# Editing a nanobody against a YscO family protein

The starting design is a 126-residue nanobody that sits against a helical stretch of its target, a YscO family type III secretion system apparatus protein from Sutterellaceae. Every structure and binding effect here is computed, and none is measured.

Target sequence: MPETYPLDALLFVRGFREEAAKRRVTSAQFALKQANEKVQVTQAQLEAWRLWREEETERRYQSLLGKPTRIEAINRFNADLGRMAQDELVKLAAVEEAKAALLEAENRLATAKDDVRKTRKETAKIETHKAIWSEESKKEAERAEELEFEDFIPLKPVDDES

Starting nanobody: QVQLVESGGGLVQAGDSLRLSCAASGRTLSGYLIGWFRQALGKEREFVAVIIWSVGITYYTDSVKGRFTISRDNAKNTVYLQMNSLKPEDTAVYYCARARLFDIDPYSNPENYDYWGQGTQVTVSS

Co-folded model of the target and the binder:
């Protein structure tokens, strides 16, 4: 009379899916942390570049002052300023790219968390069904045992004559 | 040669404060960042805080935010870690480390740092 829950294989599959969903949340959390650090790094690199650029521009300008300066030196100065400005735009673009990646990482974490909620709900449905099934099986076994006990209890002897 | 020398560690009680110092010899720290890492007995080194020298920008691991402050002194070529409201779980050997700003990604990974001090022990008793 002991019976195995007939949906145990489905319960195992649902539990496996739930655990896989939990692992995806962990991966998404790690990716989010890395994306946030990337935004922080690119922002710091842009700020450090801007400071260096201001200081370097002033230094180069001061080196031209107070002496005869060939047109080639002035042209080089202006070309270098242009390259420095272009390099700043590259660093600014890197900040914007990192911010976009951070937003995407946030969205992926939200989706992963929702998937955990859904798979937990699916597992819970089977767990509830198993609990109900198990209680009904226990009641049936107890009823069958009680009937066997009643069959073995001798009836009161009937006094016959005579 | 560049050397990083930590100092200021010791034994304190929970709730106390300590200030760690990381003195860099020989070279300017412009273009670098200085990080503090810690390693508790039997655990991996973990990121604590970082300061980007030229601009003074700082980042912290979550467990120390609001309690620890990293700062710098340009004249002394020194980075400080002010540790307030110390807890027993802060017990560790604290290391300072240096990395190039434009070569680092991420700043919390100790493998990205090219030079390390020898460490200073901080012990926080209950």
């Amino acid at each position: 009379m002991p019976e195995t829950y007939p949906l145990d294989a489905l319960l195992f599959v649902r539990g496996f899916r739930e655990e896989a969903a939990k692992r995806r949340v962990t991966s998404a959390q790690f990716a989010l942390k890395q994306a946030n650090e990337k935004v922080q790094v690119t922002q710091a690199q842009l700020e450090a570049w801007r400071l260096w650029r201001e200081e370097e521009t002033e230094r180069r300008y001061q080196s031209l002052l107070g002496k005869p300066t060939r047109i080639e030196a002035i042209n080089r100065f202006n070309a270098d300023l242009g390259r420095m400005a272009q390099d700043e735009l590259v660093k600014l673009a890197a900040v914007e790219e990192a911010k976009a990646a951070l937003l995407e990482a946030e969205n992926r974490l939200a989706t992963a968390k929702d998937d955990v909620r859904k798979t937990r709900k699916e597992t819970a449905k089977i767990e509830t069904h198993k609990a109900i099934w198990s209680e009904e099986s226990k009641k049936e076994a107890e009823r069958a045992e009680e009937l066997e006990f009643e069959d073995f209890i001798p009836l009161k002897p009937v006094d016959d004559e005579s | 040669q560049v050397q990083l020398v930590e100092s200021g560690g010791g034994l304190v009680q929970a709730g106390d404060s300590l200030r760690l110092s990381c003195a860099a010899s020989g070279r300017t720290l412009s273009g670098y960042l200085i990080g503090w890492f810690r390693q508790a007995l039997g655990k991996e080194r973990e990121f604590v805080a970082v300061i980007i020298w030229s601009v003074g920008i700082t980042y912290y691991t979550d467990s120390v935010k609001g309690r620890f402050t990293i700062s710098r002194d340009n004249a002394k070529n020194t980075v400080y870690l002010q540790m307030n409201s110390l807890k027993p779980e802060d017990t560790a050997v604290y290391y300072c480390a240096r990395a190039r700003l434009f070569d680092i990604d991420p700043y919390s990974n100790p493998e990205n740092y090219d030079y390390w001090g020898q460490g200073t022990q901080v012990t926080v008793s209950s």

Numbering runs sequentially along each chain, without an antibody scheme. In CDR2, the nanobody's I52 and I57 rest on target A44, V55 lies against target E47 and A48, and Y59 hydrogen-bonds to the backbone of target Q40. CDR3 reaches target E37, K38, Q40, V41, Q45 and K91. Every edit is to the nanobody, and each variant is compared with the parent sequence, the best design up to that point.

1. Q: CDR3's D103 has no steady target contact. Where does D103E stand against the parent sequence in predicted binding? A: Ahead, and the edit is kept. Glutamate carries the same charge on a longer side chain but finds no lasting partner either, so the contacts don't explain the gain.

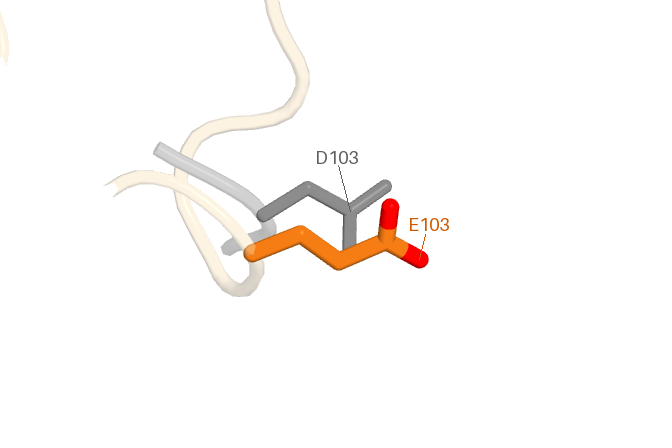
D103E, with no target residue near enough to draw; close-ups show the old side chain in gray, the new in orange and target residues in blue. Throughout, dashed lines are the polar contacts of just the one model drawn; the description keeps to bonds found in a majority of the models.

2. Q: L101 in CDR3 lies against target Q45 and hydrogen-bonds to it through its own backbone. Is modelled binding stronger or weaker with L101T? A: Stronger, so it carries forward. T101 loses that bond but packs against target A44 and Q45. The nanobody's V55, I57 and R100 also gain contact with target A44, V41 and W52, respectively. A shorter side chain may let the neighbouring loops settle onto the helix.

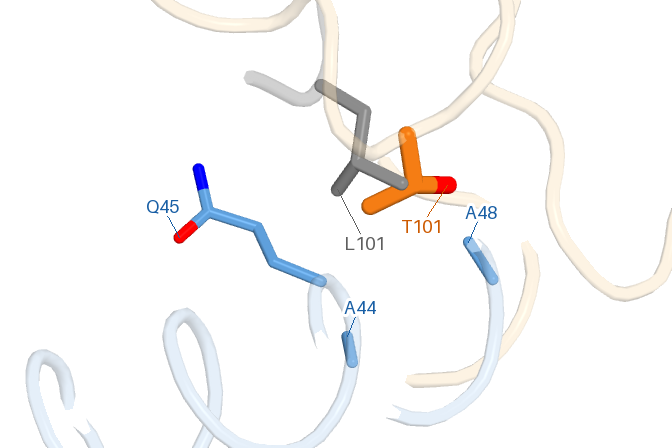
L101T beside target A44, Q45 and A48.

3. Q: CDR2's I52 now rests on target V41. Does I52F raise predicted binding? A: It lowers it sharply, and isoleucine stays. F52 still meets V41, but the nanobody's R100 loses its packing with target W52 and its salt bridge to target E55. The bulky ring may disturb the fit farther along the helix.

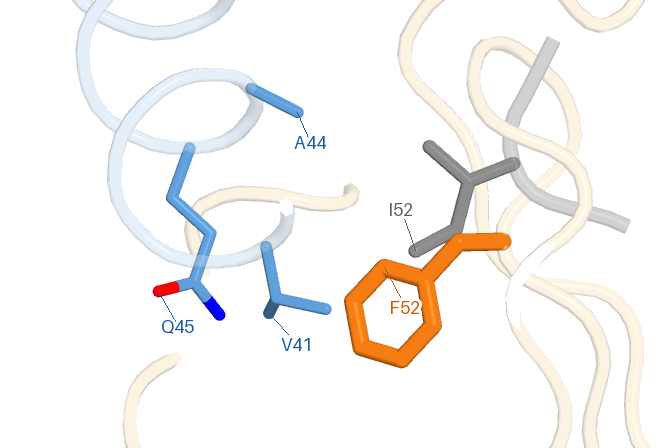
I52F with target V41, A44 and Q45.

4. Q: I57, also in CDR2, lies across target E37, Q40 and V41. Any predicted benefit from I57H? A: None; it is a major liability and is dropped. The variant cannot be placed on the target with confidence. A flat, polar ring is probably a poor substitute for branched hydrocarbon against the valine and its neighbours' carbon stems.

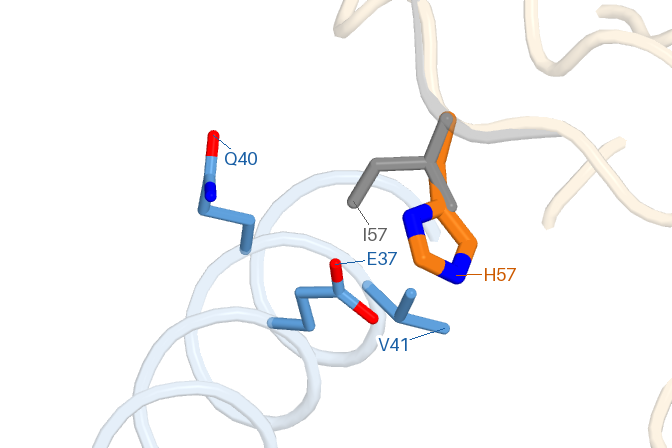
I57H overlaid on the parent's pose, with target E37, Q40 and V41.

5. Q: CDR3's R100 leans on target W52 and forms a salt bridge with target E55. What is expected to happen to binding with R100D? A: It probably deteriorates badly, so arginine remains. No reliable pose emerges. Aspartate is much shorter and would bring negative charge toward a glutamate, which likely forfeits both interactions.

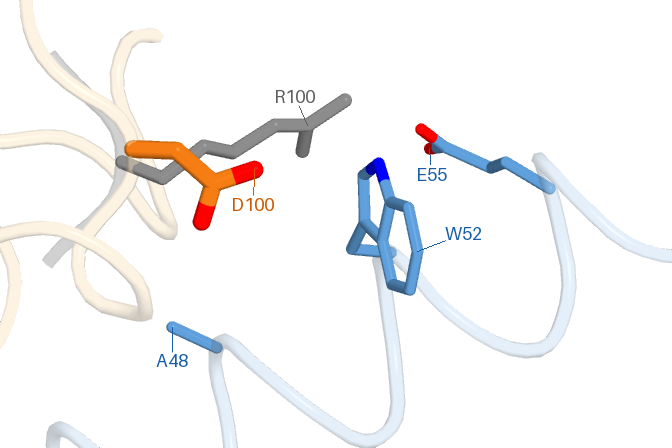
R100D overlaid on the parent's pose, with target A48, W52 and E55.

6. Q: P106 in CDR3 touched target E37 at the start but now has no steady contact. Where does P106S stand in computed binding? A: Ahead, and it joins the parent sequence. S106 has no steady partner either, and the nanobody's V55 loses contact with target A44. Removing proline's rigid ring might relax the loop, but the contacts offer no explanation.

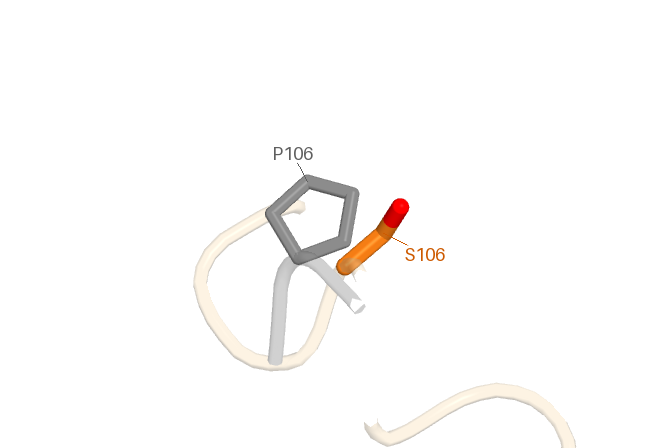
P106S, with no target residue close enough to show.

7. Q: CDR3's T101 sits against target A44 and Q45. Does T101A make predicted binding stronger or weaker? A: Much weaker, and threonine is retained. The variant's placement is uncertain. Alanine lacks threonine's hydroxyl and branching methyl, so although shortening leucine helped, this much trimming may leave too little to meet the helix.

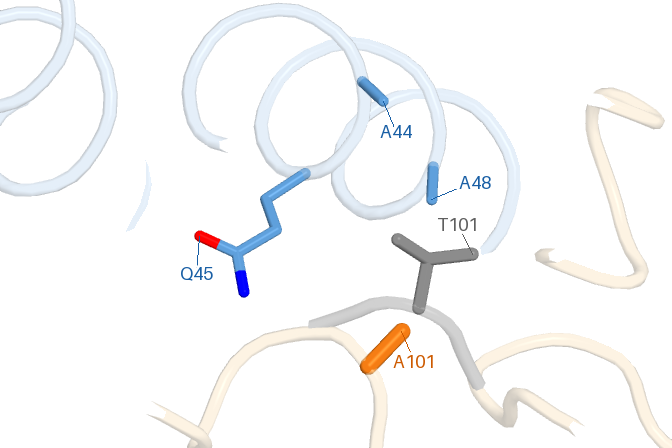
T101A near target A44, Q45 and A48.

8. Q: Back to R100, the partner of target W52 and E55. Does R100G raise modelled binding? A: No, it lowers it greatly and is discarded. G100 only grazes target A48, and the pose shifts. The nanobody's T101 moves from target A44 to W49 and W52, which its F102 gives up, while its V55 meets target Q40. Arginine seems to hold CDR3 in position along the helix.

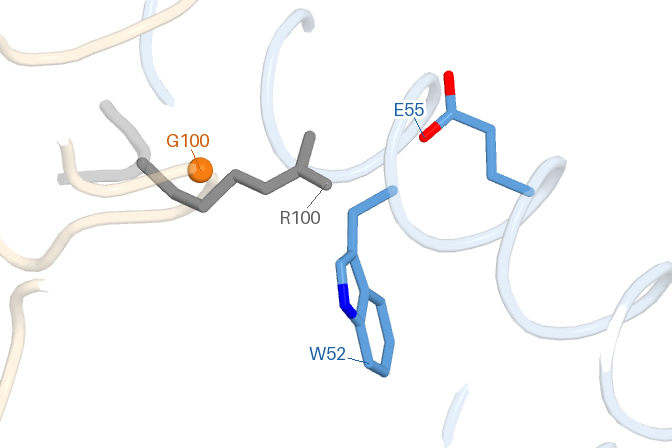
R100G with target W52 and E55.

9. Q: S30 in CDR1 just brushes target L51. Any computed benefit from S30G? A: None; it does substantial harm and is left out. G30 still brushes L51, but the nanobody shifts: its I52 and I57 both lose target V41, and I57 loses target E37 too. Glycine's flexibility may unsettle a loop that helps orient the binder.

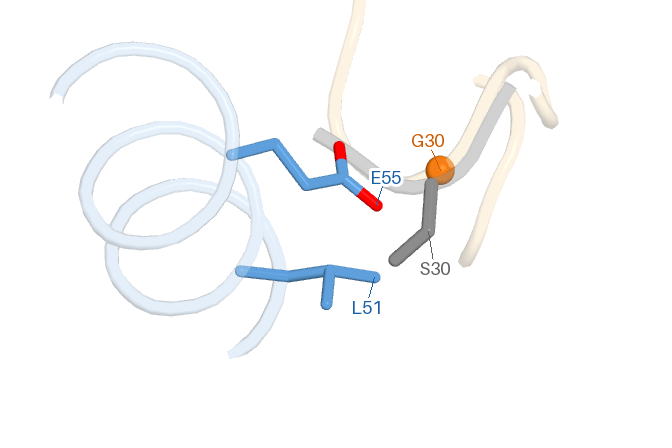
S30G, with the parent overlaid on the variant's pose, near target L51 and E55.

10. Q: CDR3's D105, originally salt-bridged to target K38, now only grazes target Q45. What happens to predicted binding with D105N? A: It falls steeply, so aspartate stays. N105 has no steady contact, although the nanobody's R27 gains a salt bridge to target E55. The contacts don't account for the loss; perhaps the negative charge supports the loop's shape.

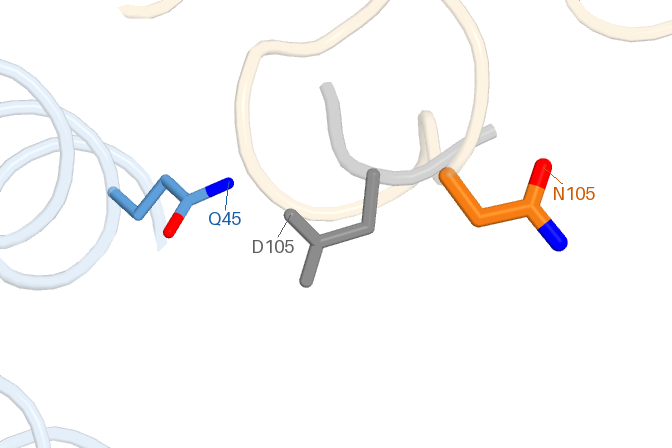
D105N beside target Q45.

11. Q: Again at T101, against target A44 and Q45, where does T101Q stand in predicted binding? A: Far behind, and it is not kept. Q101 hydrogen-bonds to the backbone of A44 in place of threonine's packing, and the bridge from the nanobody's R100 to target E55 disappears. The longer side chain may hold the loop out of position.

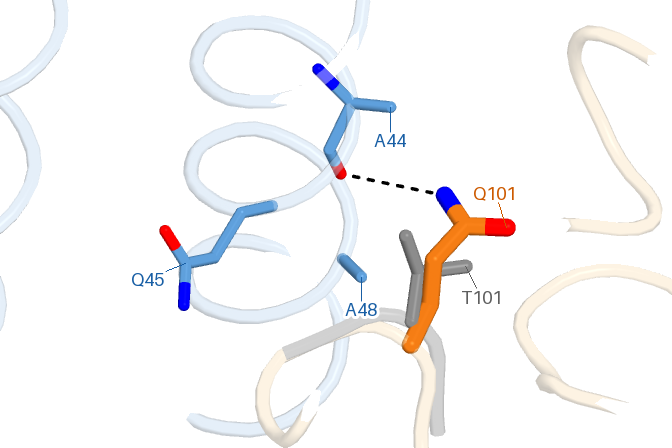
T101Q with target A44, Q45 and A48.

12. Q: T101H puts a ring at that same contact with target A44 and Q45. Is binding expected to be stronger or weaker? A: Far weaker, so T101 stays. H101 keeps both partners and adds target V41, but the nanobody's I104 loses target Q45. As with leucine and glutamine, extra bulk seems to fit this site less well.

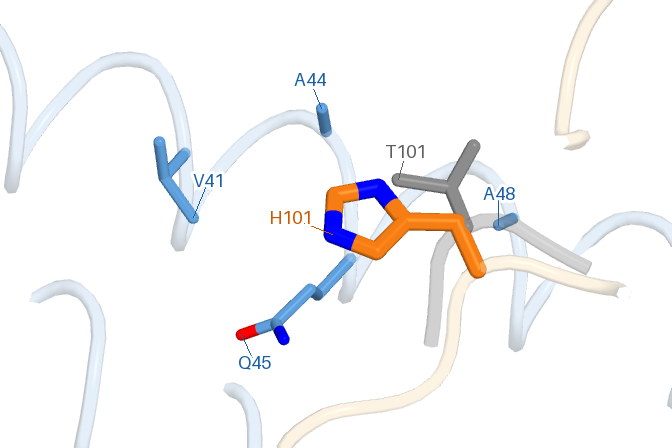
T101H among target V41, A44, Q45 and A48.

13. Q: CDR1's G31 lightly touches target A48 and L51. Does G31A raise computed binding? A: It lowers it, and glycine remains. A31 packs against A48, but CDR3 rearranges. Its T101 trades target A44 for W49 and W52, and its F102 trades target A48 and W49 for A44. The added methyl may take space that F102 uses.

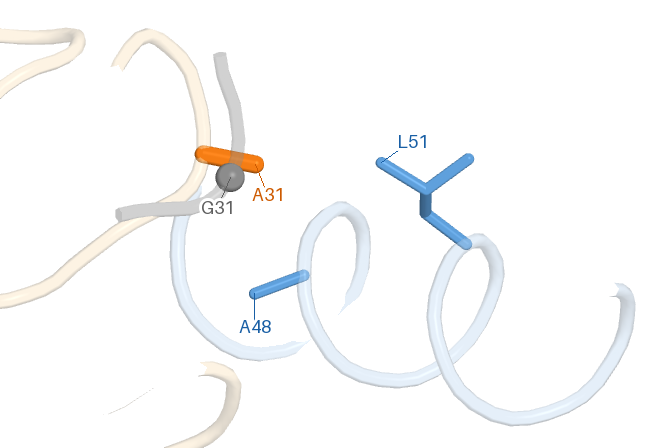
G31A next to target A48 and L51.

14. Q: R100K keeps a positive charge where arginine meets target W52 and E55. Any predicted benefit? A: None; the penalty is large and the edit is rejected. No dependable pose is found. Charge alone appears insufficient: arginine's flat guanidinium group can lie against tryptophan while bonding to glutamate, which lysine's amine does less readily.

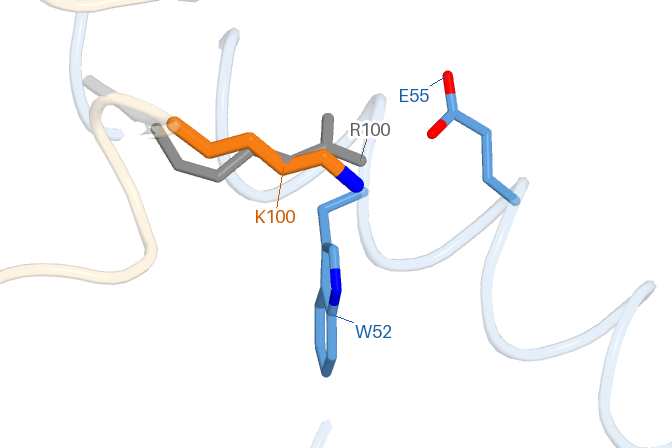
R100K overlaid on the parent's pose, with target W52 and E55.

15. Q: S30 makes glancing contact with target L51. What happens to modelled binding with S30T? A: It stays about level, and the parent sequence is unchanged. T30 touches L51 just as lightly. Together with the glycine variant, this suggests that a small hydroxyl-bearing residue suffices, perhaps by steadying CDR1.

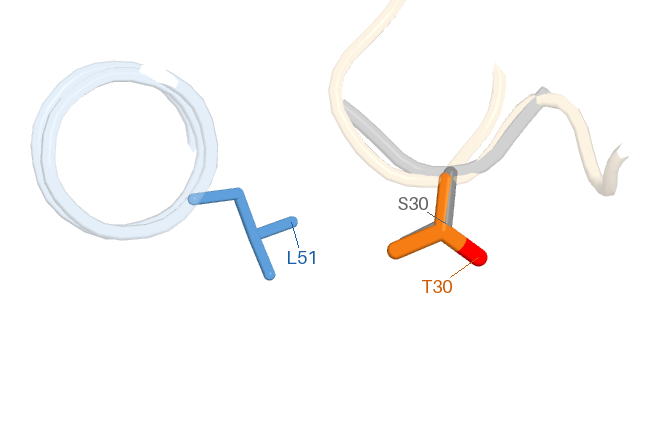
S30T near target L51.

16. Q: I57 covers target E37, Q40 and V41. Where does I57P stand in predicted binding? A: Far behind, so isoleucine is retained. The model cannot settle on a convincing pose. Like histidine, proline lacks isoleucine's branched shape, and it may also distort the CDR2 backbone.

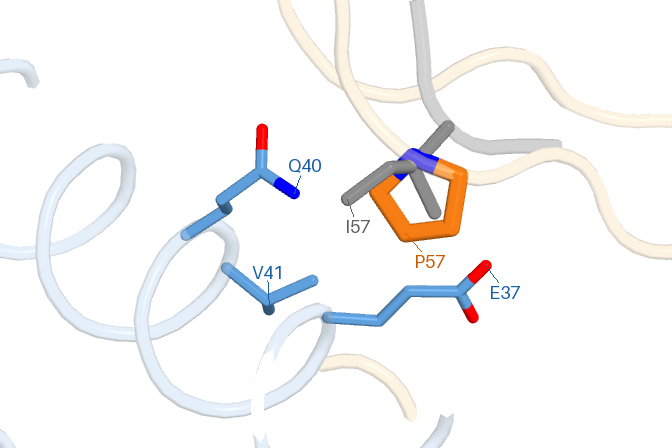
I57P overlaid on the parent's pose, with target E37, Q40 and V41.

The best design overall carries L101T+D103E+P106S. It is predicted to bind far better than the start, with moderate confidence in the modelled interface.

Final nanobody: QVQLVESGGGLVQAGDSLRLSCAASGRTLSGYLIGWFRQALGKEREFVAVIIWSVGITYYTDSVKGRFTISRDNAKNTVYLQMNSLKPEDTAVYYCARARTFEIDSYSNPENYDYWGQGTQVTVSS

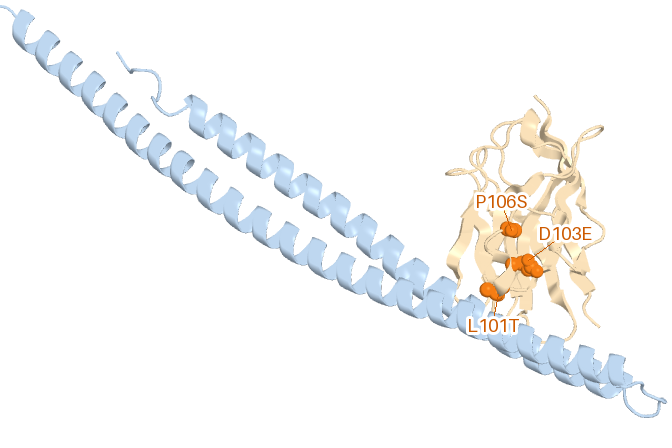
The final complex, with the target pale blue, the nanobody pale orange and side chains changed from the start as orange spheres.

The predictions favor a binder that follows the target's helix from E37 to E55. At one end, they favor branched hydrophobic side chains in CDR2, with I52 on target V41 and I57 across target E37, Q40 and V41. At the other, they favor arginine at nanobody position 100, meeting target W52 and E55. In between, position 101 does best with compact threonine against target A44 and Q45. The nanobody's F102 spans target Q45, A48, W49, W52 and K91, and its I104 rests on target Q45, though neither was varied.

Around that core, the predictions favor glutamate at nanobody position 103, aspartate at 105, serine at 106, serine or threonine at 30, and glycine at 31. They disfavor rings at 52 and 57, smaller or bulkier residues at 101, and even lysine at 100. A new local contact appears to be a poor trade when it dislodges the ones already holding the helix.